The target was a GNAT family acetyltransferase from Bacillus wiedmannii, possibly a single domain of it: MDAYKVKIDHVEYEVEKTLKETNGYVFLVEFAGGSQWVDEDDTREVLFECDECGRETWVEAGTWALNRGFCYSCNCDYEGG

The starting binder was a 119-residue nanobody, numbered here sequentially rather than by an antibody scheme: QVQLVESGGGLVQAGGSLRLSCGASGTIYRIAQMGWYRQASGKQRELVASINDEGYTNYADSVKGRFTISRDNAKNTVYLQMNSLKPEDTAVYYCKAIDVDGDYANYYWGQGTQVTVSS

Here is the predicted structure of the unmutated complex.
Amino acid sequence: MDAYKVKIDHVEYEVEKTLKETNGYVFLVEFAGGSQWVDEDDTREVLFECDECGRETWVEAGTWALNRGFCYSCNCDYEGG
Amino acid sequence: QVQLVESGGGLVQAGGSLRLSCGASGTIYRIAQMGWYRQASGKQRELVASINDEGYTNYADSVKGRFTISRDNAKNTVYLQMNSLKPEDTAVYYCKAIDVDGDYANYYWGQGTQVTVSS
């Protein structure tokens, strides 16, 4: 999963790079003063392209949907069958 | 595999200064970012300041102009100079480091150092 944007305190920021860590992601986020690495836990929502259906989607940080790289609809199908 | 050790905390009078240090050791690939977080009793941990390996810094609004983060890349050490301390700065201060190996990141926390500012 490669994020396009994150929301922090209701403000959207562009993401330059996404790296996987043990139980989540860390993002290289563009700020006015330069880019900074930001943990998923310090973000509210992440914008990415769903790995299953290909649609661009916002998903909350700390969710299984984000961990799997799915939109909420595709994650529901994955879990529920 | 990376250990972070903080030092420099203590008790200080309001208006005083402290300098925190945090050294990283162990199996290090590339420390892409280091930073300081703090947690006051009964509150959530918050970012105080961070500095990446290109020297770009970020500060919480509450400490801008009073605190300065700096980094010695050769020693994998980060510093926080805290000036004009206020009782509101009282908290446990934690060091954090992000170590990047290709497409993977690992982050590490120090054990924390207490800063107490008396009025």

The site on the target comprised strand residues Leu19, Lys20, Val26, Phe31 and Ser35 through Asp39, loop residues Glu21, Thr22, Gly33 and Gly34, and helical residues Asp41 and Asp42. All structures and binding effects described here were computed, and none was measured in an experiment. The starting nanobody, which served as the first running best, could not be placed on the target with confidence.

The first candidate changed Asp103 to Phe in CDR3, where no contacts could yet be assigned. It underperformed in silico. Its placement remained uncertain, so no contact could explain the cost of trading a charge for an aromatic ring.

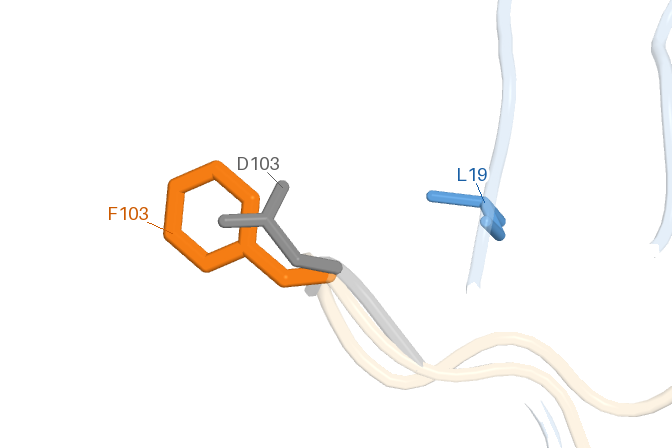
Asp103 to Phe near target Leu19, with the old side chain in gray, the new one in orange and the target in blue. In every panel, a dashed line is a polar contact in that particular model; the text goes by what most predictions agree on, which may be fewer bonds.

Next came Tyr104 to Trp, at the neighboring CDR3 position, also without known partners. The predicted effect was neutral. The larger ring left the binding mode unresolved, and tyrosine stayed.

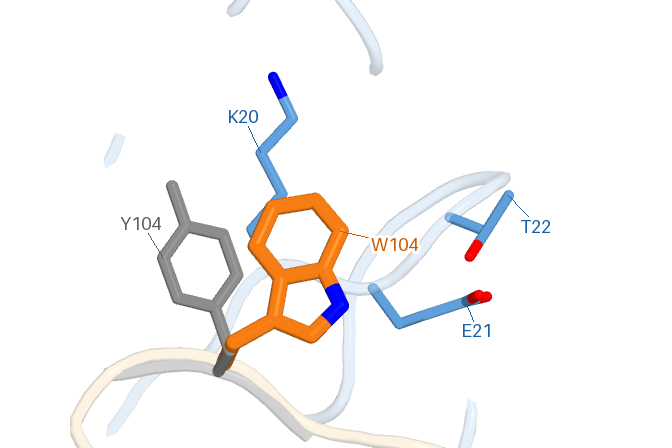
Tyr104 to Trp, with target Lys20, Glu21 and Thr22.

In CDR2, Tyr56 to Phe removed the hydroxyl from a residue with no established contacts. This candidate roughly matched the running best in silico. It likewise lacked a dependable pose and was not kept.

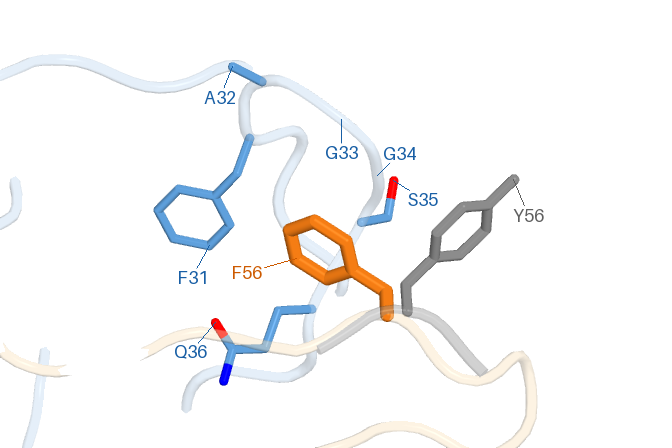
Tyr56 to Phe beside the target stretch from Phe31 to Gln36.

Gly102 to Ser added a small polar side chain to the still unplaced CDR3. The predicted effect was negative. Glycine permits backbone angles that other residues disfavor, so the loop may have needed that freedom, but there was no trustworthy structure to check.

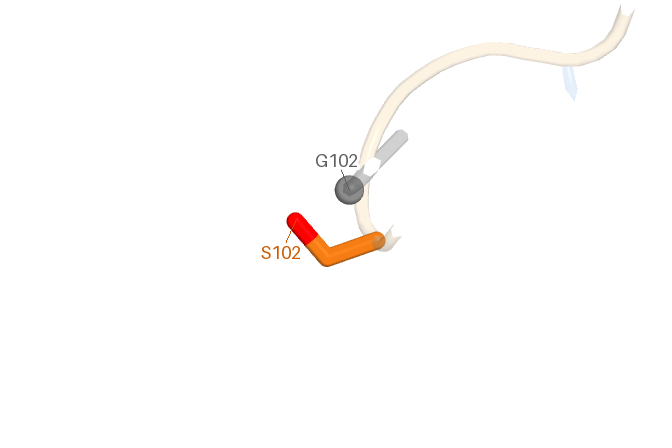
Gly102 to Ser, with no target residue near enough to be drawn.

Asn52 to Leu and Asn58 to Gln were tried together in CDR2, neither asparagine having a known partner. The pair underperformed in silico. With the complex still undefined, the loss could not be traced to either substitution.

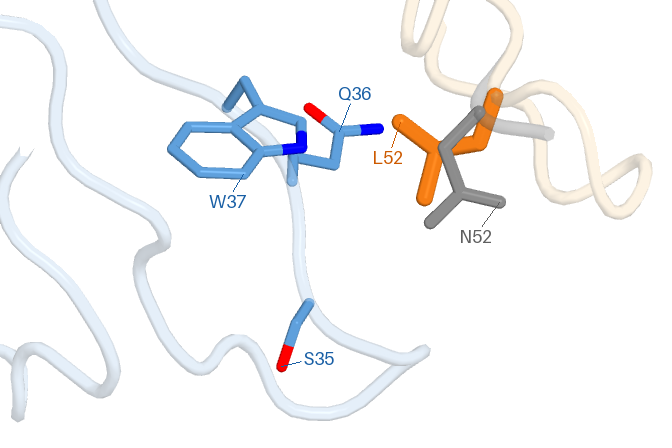
Asn52 to Leu, with target Ser35, Gln36 and Trp37.

Tyr107 to Ile replaced a CDR3 aromatic, also without assigned contacts, with a compact branched side chain. It outperformed the starting design in silico by a wide margin and became the running best. A confident pose emerged, with Ile107 resting against target Glu21, Val26 and Asp39. Isoleucine probably fitted against the valine and the carbon portions of the flanking acids, in a space that accommodated a long tyrosine ring poorly.

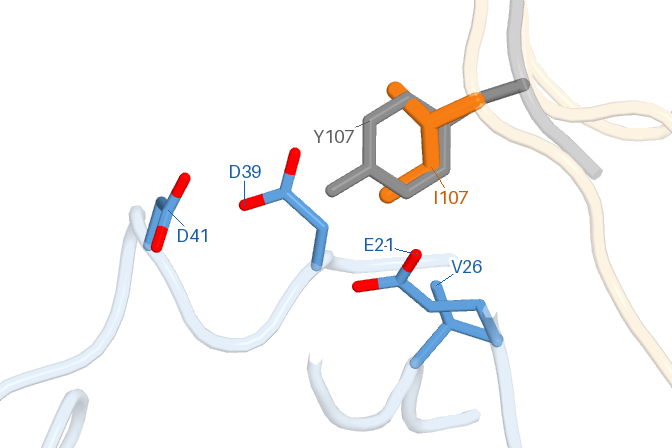
Tyr107 to Ile among target Glu21, Val26, Asp39 and Asp41.

The next candidate combined Ala32 to Thr in CDR1 with Asp103 to Ser. The binder's Ala32 had lain against target Trp37, while Asp103 had only grazed target Lys17, Leu19 and Lys20. The predicted effect was strongly negative. Thr32 still met Trp37 and Ser103 brushed Leu19 and Lys20, but the binder's Val100 lost its packing against Trp37. A hydroxyl beside that ring or the removal of an acid near lysines could have contributed, and the two could not be separated.

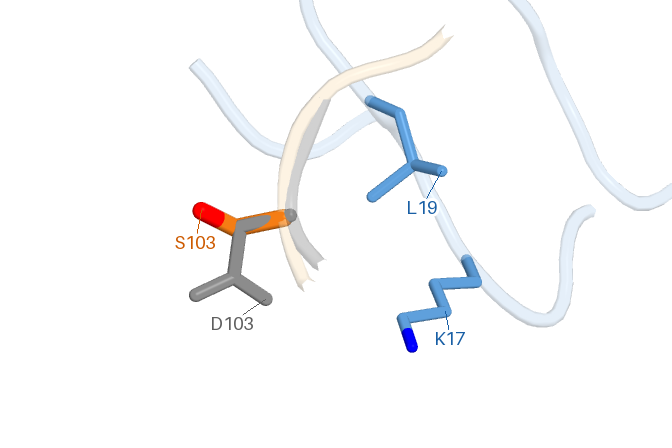
Asp103 to Ser, with target Lys17 and Leu19.

Asn52 to Trp was paired with Gly102 to Phe. Asn52 had formed a hydrogen bond to the backbone of target Ser35, and Gly102 had made marginal contact with target Lys17 and Leu19. The combination was predicted to destabilize the complex severely. No reliable pose survived. Tryptophan may have crowded a site suited to a small amide, or phenylalanine may have constrained CDR3.

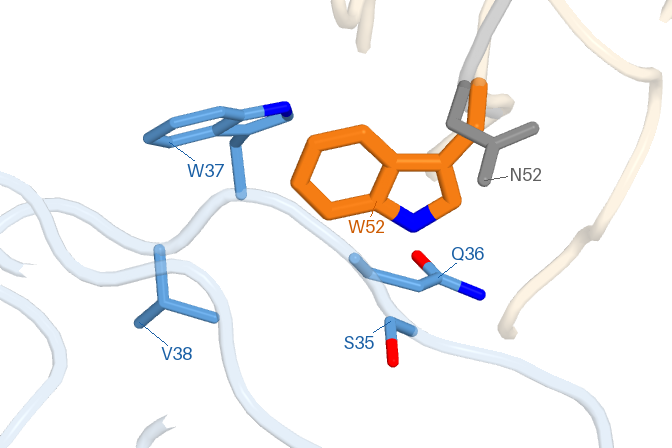
Asn52 to Trp, overlaid on the earlier design's pose, with target Ser35, Gln36, Trp37 and Val38.

Val100 to Phe and Ile107 to Tyr put rings at two CDR3 positions. Val100 had sat against target Leu19 and Trp37, and Ile107 against target Glu21, Val26 and Asp39. This candidate underperformed badly in silico. Its placement was again uncertain, as in every earlier design carrying Tyr107. The reversion alone could therefore have explained the result, which said little about Phe100.

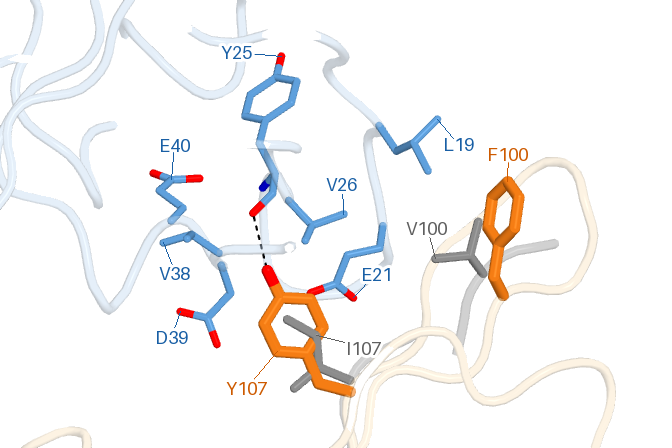
Ile107 to Tyr and Val100 to Phe, with target residues including Leu19, Glu21, Val26 and Asp39.

Asp103 to Glu lengthened the acid that skimmed target Lys17, Leu19 and Lys20. The predicted effect was negligible, and aspartate was retained. Glu103 stayed at the fringe of Leu19 and Lys20. Since the candidates with phenylalanine or serine here had lost ground, charge may have mattered more than length, although the serine had not been tried alone.

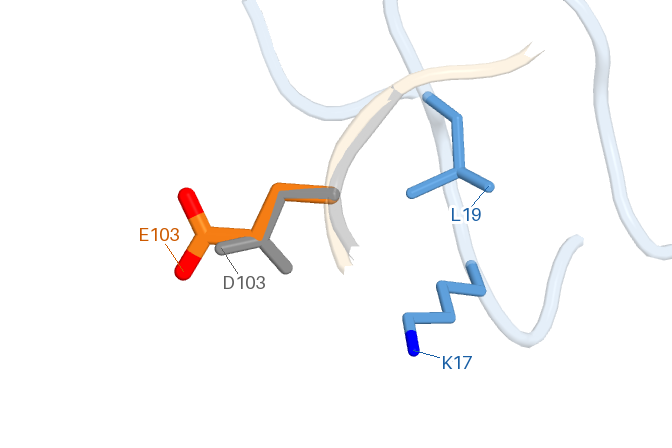
Asp103 to Glu, with target Lys17 and Leu19.

Tyr56 to Asp was then combined with Val100 to Ile. Tyr56 had covered target Gly33 and Gly34, and Val100 had contacted target Leu19 and Trp37. Together the substitutions were predicted to stabilize the complex, and both entered the running best. Asp56 kept the Gly34 contact and made a backbone hydrogen bond to target Gln36, while the binder's Thr57 lost its own. Elsewhere on the binder, Asn58 settled against Gln36 and Ala105 left Leu19. Ile100 kept both of valine's partners. Its extra carbon may have filled that hydrophobic patch better, or CDR2 may have seated more favorably, but neither substitution was isolated.

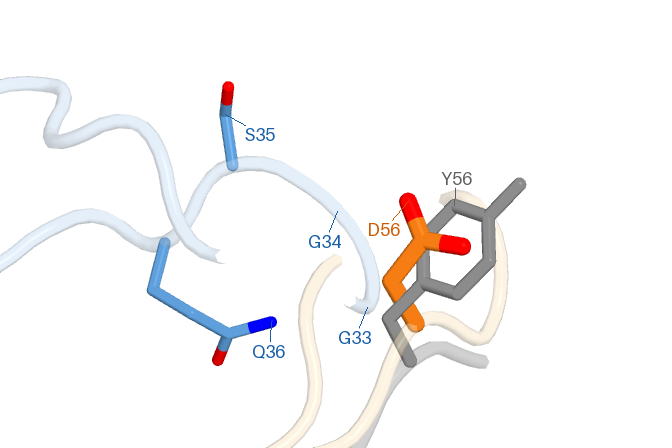
Tyr56 to Asp, with target Gly33, Gly34, Ser35 and Gln36.

Ser50 to Met altered a CDR2 residue that had been hydrogen bonded to target Gln36. The predicted effect was positive, and Met50 was carried forward. Methionine packed against Gln36 instead, while the binder's Ala32 eased away from target Trp37. The long, flexible side chain probably buried enough surface to outweigh the lost bond, since even a polar residue such as glutamine offers carbon atoms to pack against.

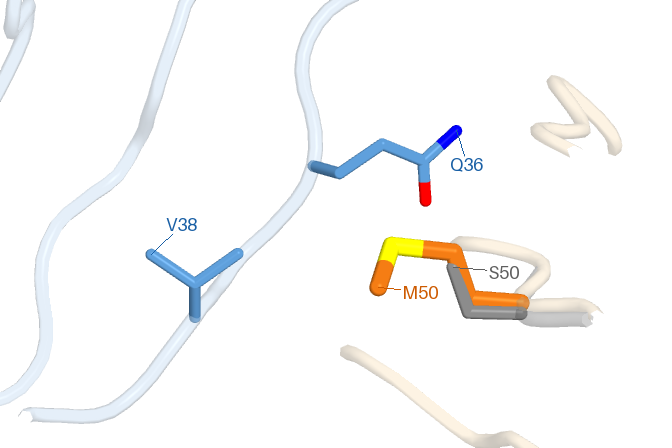
Ser50 to Met, with target Gln36 and Val38.

Tyr104 to Leu followed. The tyrosine had lain along target Lys20 and Glu21 and made hydrogen bonds to target Thr22, including its backbone. The substitution was predicted to destabilize the complex. Leu104 scarcely reached Lys20, and added packing by the binder's Ala32 on target Trp37 and Met50 on target Phe31 did not compensate. The position seemed to need reach and polarity together. Tryptophan has both, but its neutral result had come before any confident pose and proved little.

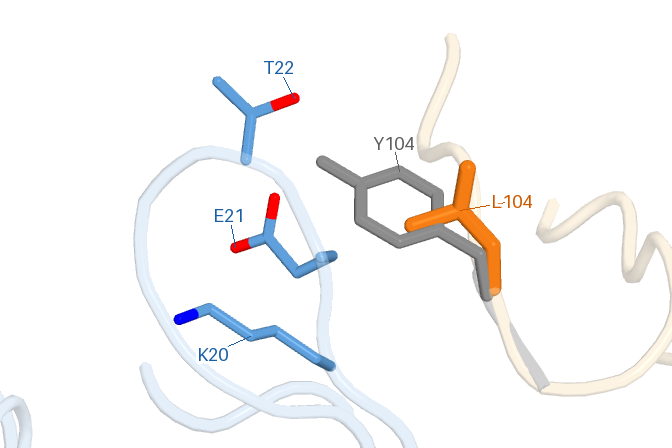
Tyr104 to Leu, with target Lys20, Glu21 and Thr22.

Another candidate joined Thr57 to Arg with Asp103 to Glu. Thr57 had been in glancing contact with target Gly33 and Gln36, and Asp103 with target Leu19 and Lys20. It performed about as well as the running best in silico and was not adopted. Arg57 only brushed Gln36, Glu103 remained peripheral, and the binder's Ile98 picked up target Val26. Both substituted side chains probably faced enough solvent to absorb the extra length.

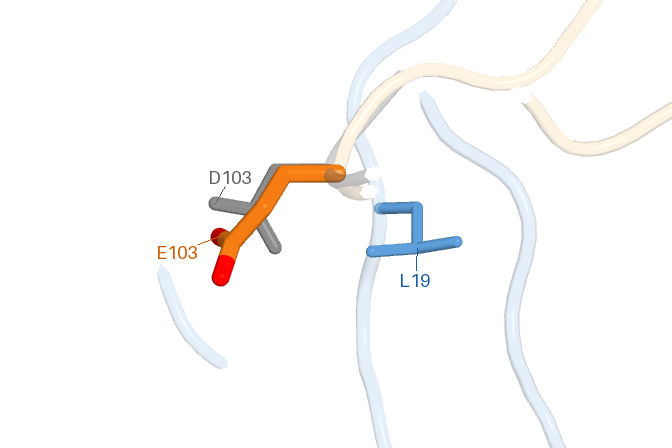
Asp103 to Glu, with target Leu19.

Asn52 to Asp exchanged an amide for an acid of nearly the same shape, at the residue bonded to the backbone of target Ser35. The candidate underperformed in silico by a large margin. Asp52 lost the bond and made only faint contact with Ser35 and Gln36. The binder's Gln33 and Asn58 stopped packing on Gln36, and its Asp56 left target Gly34, although its Ala32 gained target Trp37 and its Ile98 gained target Val26. Aspartate lacks the amide's hydrogen bond donor, and its charge, close to Asp56 and facing an acidic target, may have unsettled the surrounding interface.

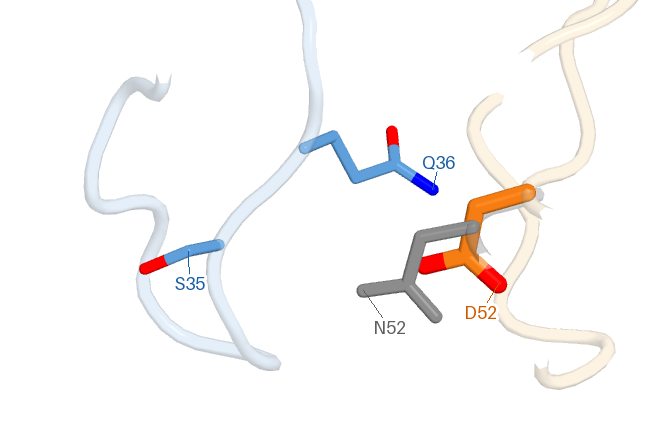
Asn52 to Asp, with target Ser35 and Gln36.

In CDR3, Ile98 to Met accompanied Ile107 to Arg. Ile98 had leaned on target Trp37, and Ile107 on target Glu21, Val26 and Asp39. The predicted effect was negative and large. Met98 contacted Val26 and Trp37, while Arg107 formed salt bridges with target Glu21, Asp39 and Asp41 but left Val26. The binder also lost the salt bridge from Lys96 to target Asp42 and the packing of Gln33 on target Gln36. Exposed salt bridges often yield little once the displaced water is accounted for, and arginine may have competed with Lys96, though Met98 could have shared the blame.

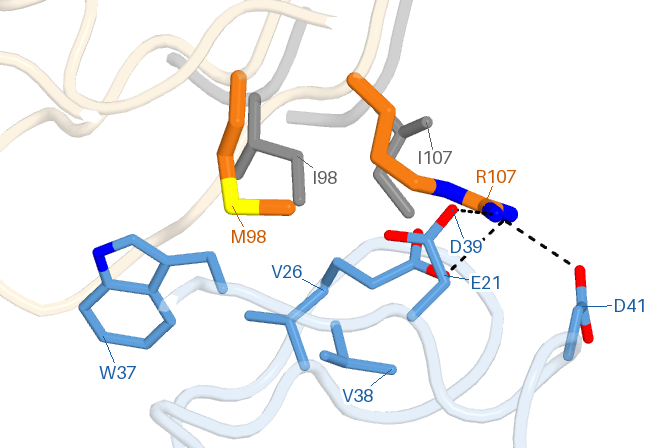
Ile107 to Arg and Ile98 to Met, with target Glu21, Val26, Trp37, Val38, Asp39 and Asp41.

Ala32 to Val came with Thr57 to Ser. The binder's Ala32 was by then just within reach of target Trp37, and Thr57 of target Gly33 and Gln36. The pair was predicted to leave stability essentially unchanged, and neither was kept. Val32 packed on Trp37, Ser57 stayed at the edge of Gln36, and the binder's Met50 gained target Phe31 as its Asn58 lost Gln36. These small shifts may have canceled. Valine resembles threonine in shape, so bulk at position 32 seemed an unlikely cause of the earlier loss with Thr32 and Ser103.

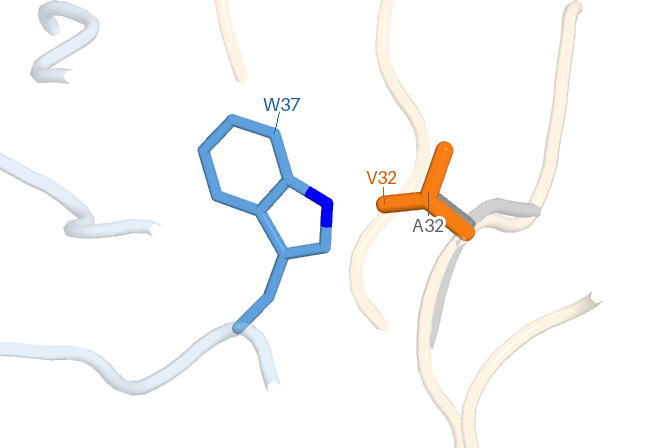
Ala32 to Val, with target Trp37.

Asp56 to Pro rigidified a residue that had contacted target Gly34 and made a backbone hydrogen bond to target Gln36. The predicted effect was neutral, so aspartate stayed. Pro56 preserved both interactions, suggesting that this position worked mainly through its backbone. The binder's Ile98 gained target Val26, and its Asn52 lost the bond to target Ser35 without an overall penalty. That hinted that the cost of Asp52 had involved more than the missing bond.

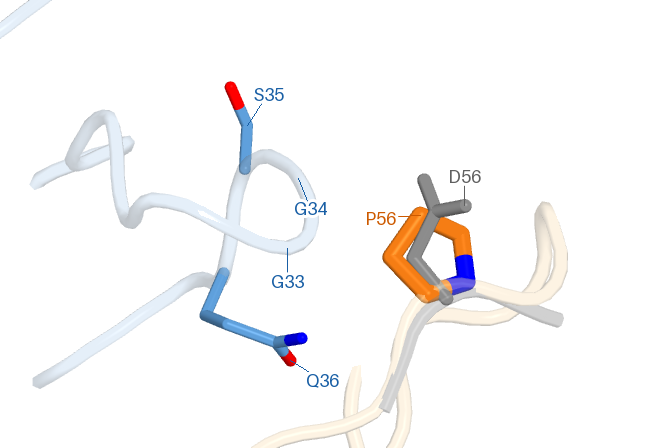
Asp56 to Pro, with target Gly33, Gly34, Ser35 and Gln36.

The best design overall carried Ser50 to Met, Tyr56 to Asp, Val100 to Ile and Tyr107 to Ile. It had a confidently modelled interface and far outperformed the starting nanobody in silico: QVQLVESGGGLVQAGGSLRLSCGASGTIYRIAQMGWYRQASGKQRELVAMINDEGDTNYADSVKGRFTISRDNAKNTVYLQMNSLKPEDTAVYYCKAIDIDGDYANIYWGQGTQVTVSS

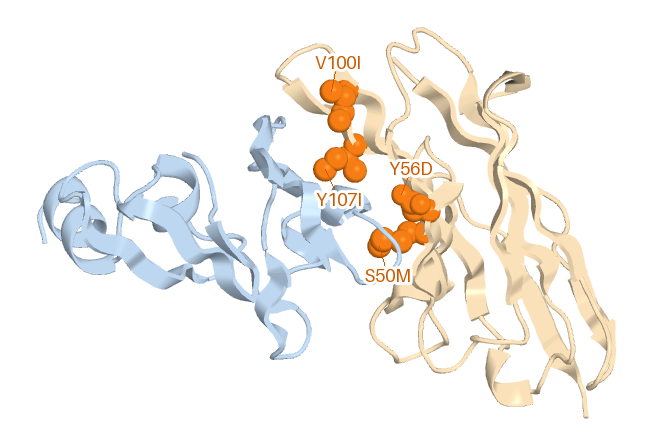
The final complex, with the target in pale blue, the binder in pale orange and the side chains that differ from the start as orange spheres.

The predictions favored, above all, a compact hydrophobic side chain at binder position 107, set against target Val26 between Glu21 and Asp39. Around it, the binder's Ile98 and Ile100 covered target Trp37, with Ile100 also reaching Leu19. Tyr104 supplied a long ring and hydrogen bonding at target Lys20 through Thr22, and Ala105 bonded backbone to backbone with Lys20 while resting on Val26. The binder's Lys96 paired with target Asp39 and Asp42, and its framework Tyr37 hydrogen bonded to Asp42, although neither was varied.

Around target Gln36, the predictions favored methionine over serine at binder position 50 and a neutral amide at 52, supported by the binder's Gln33, Asn58 and the backbone of residue 56. Positions 56 and 57 appeared to leave room for variation, and either acid served at 103. The clearest things to avoid were tyrosine at 107, aspartate at 52 and leucine at 104. More tentatively, the predictions argued against arginine at 107, bulky residues at 52, replacing Gly102 and removing the charge at 103.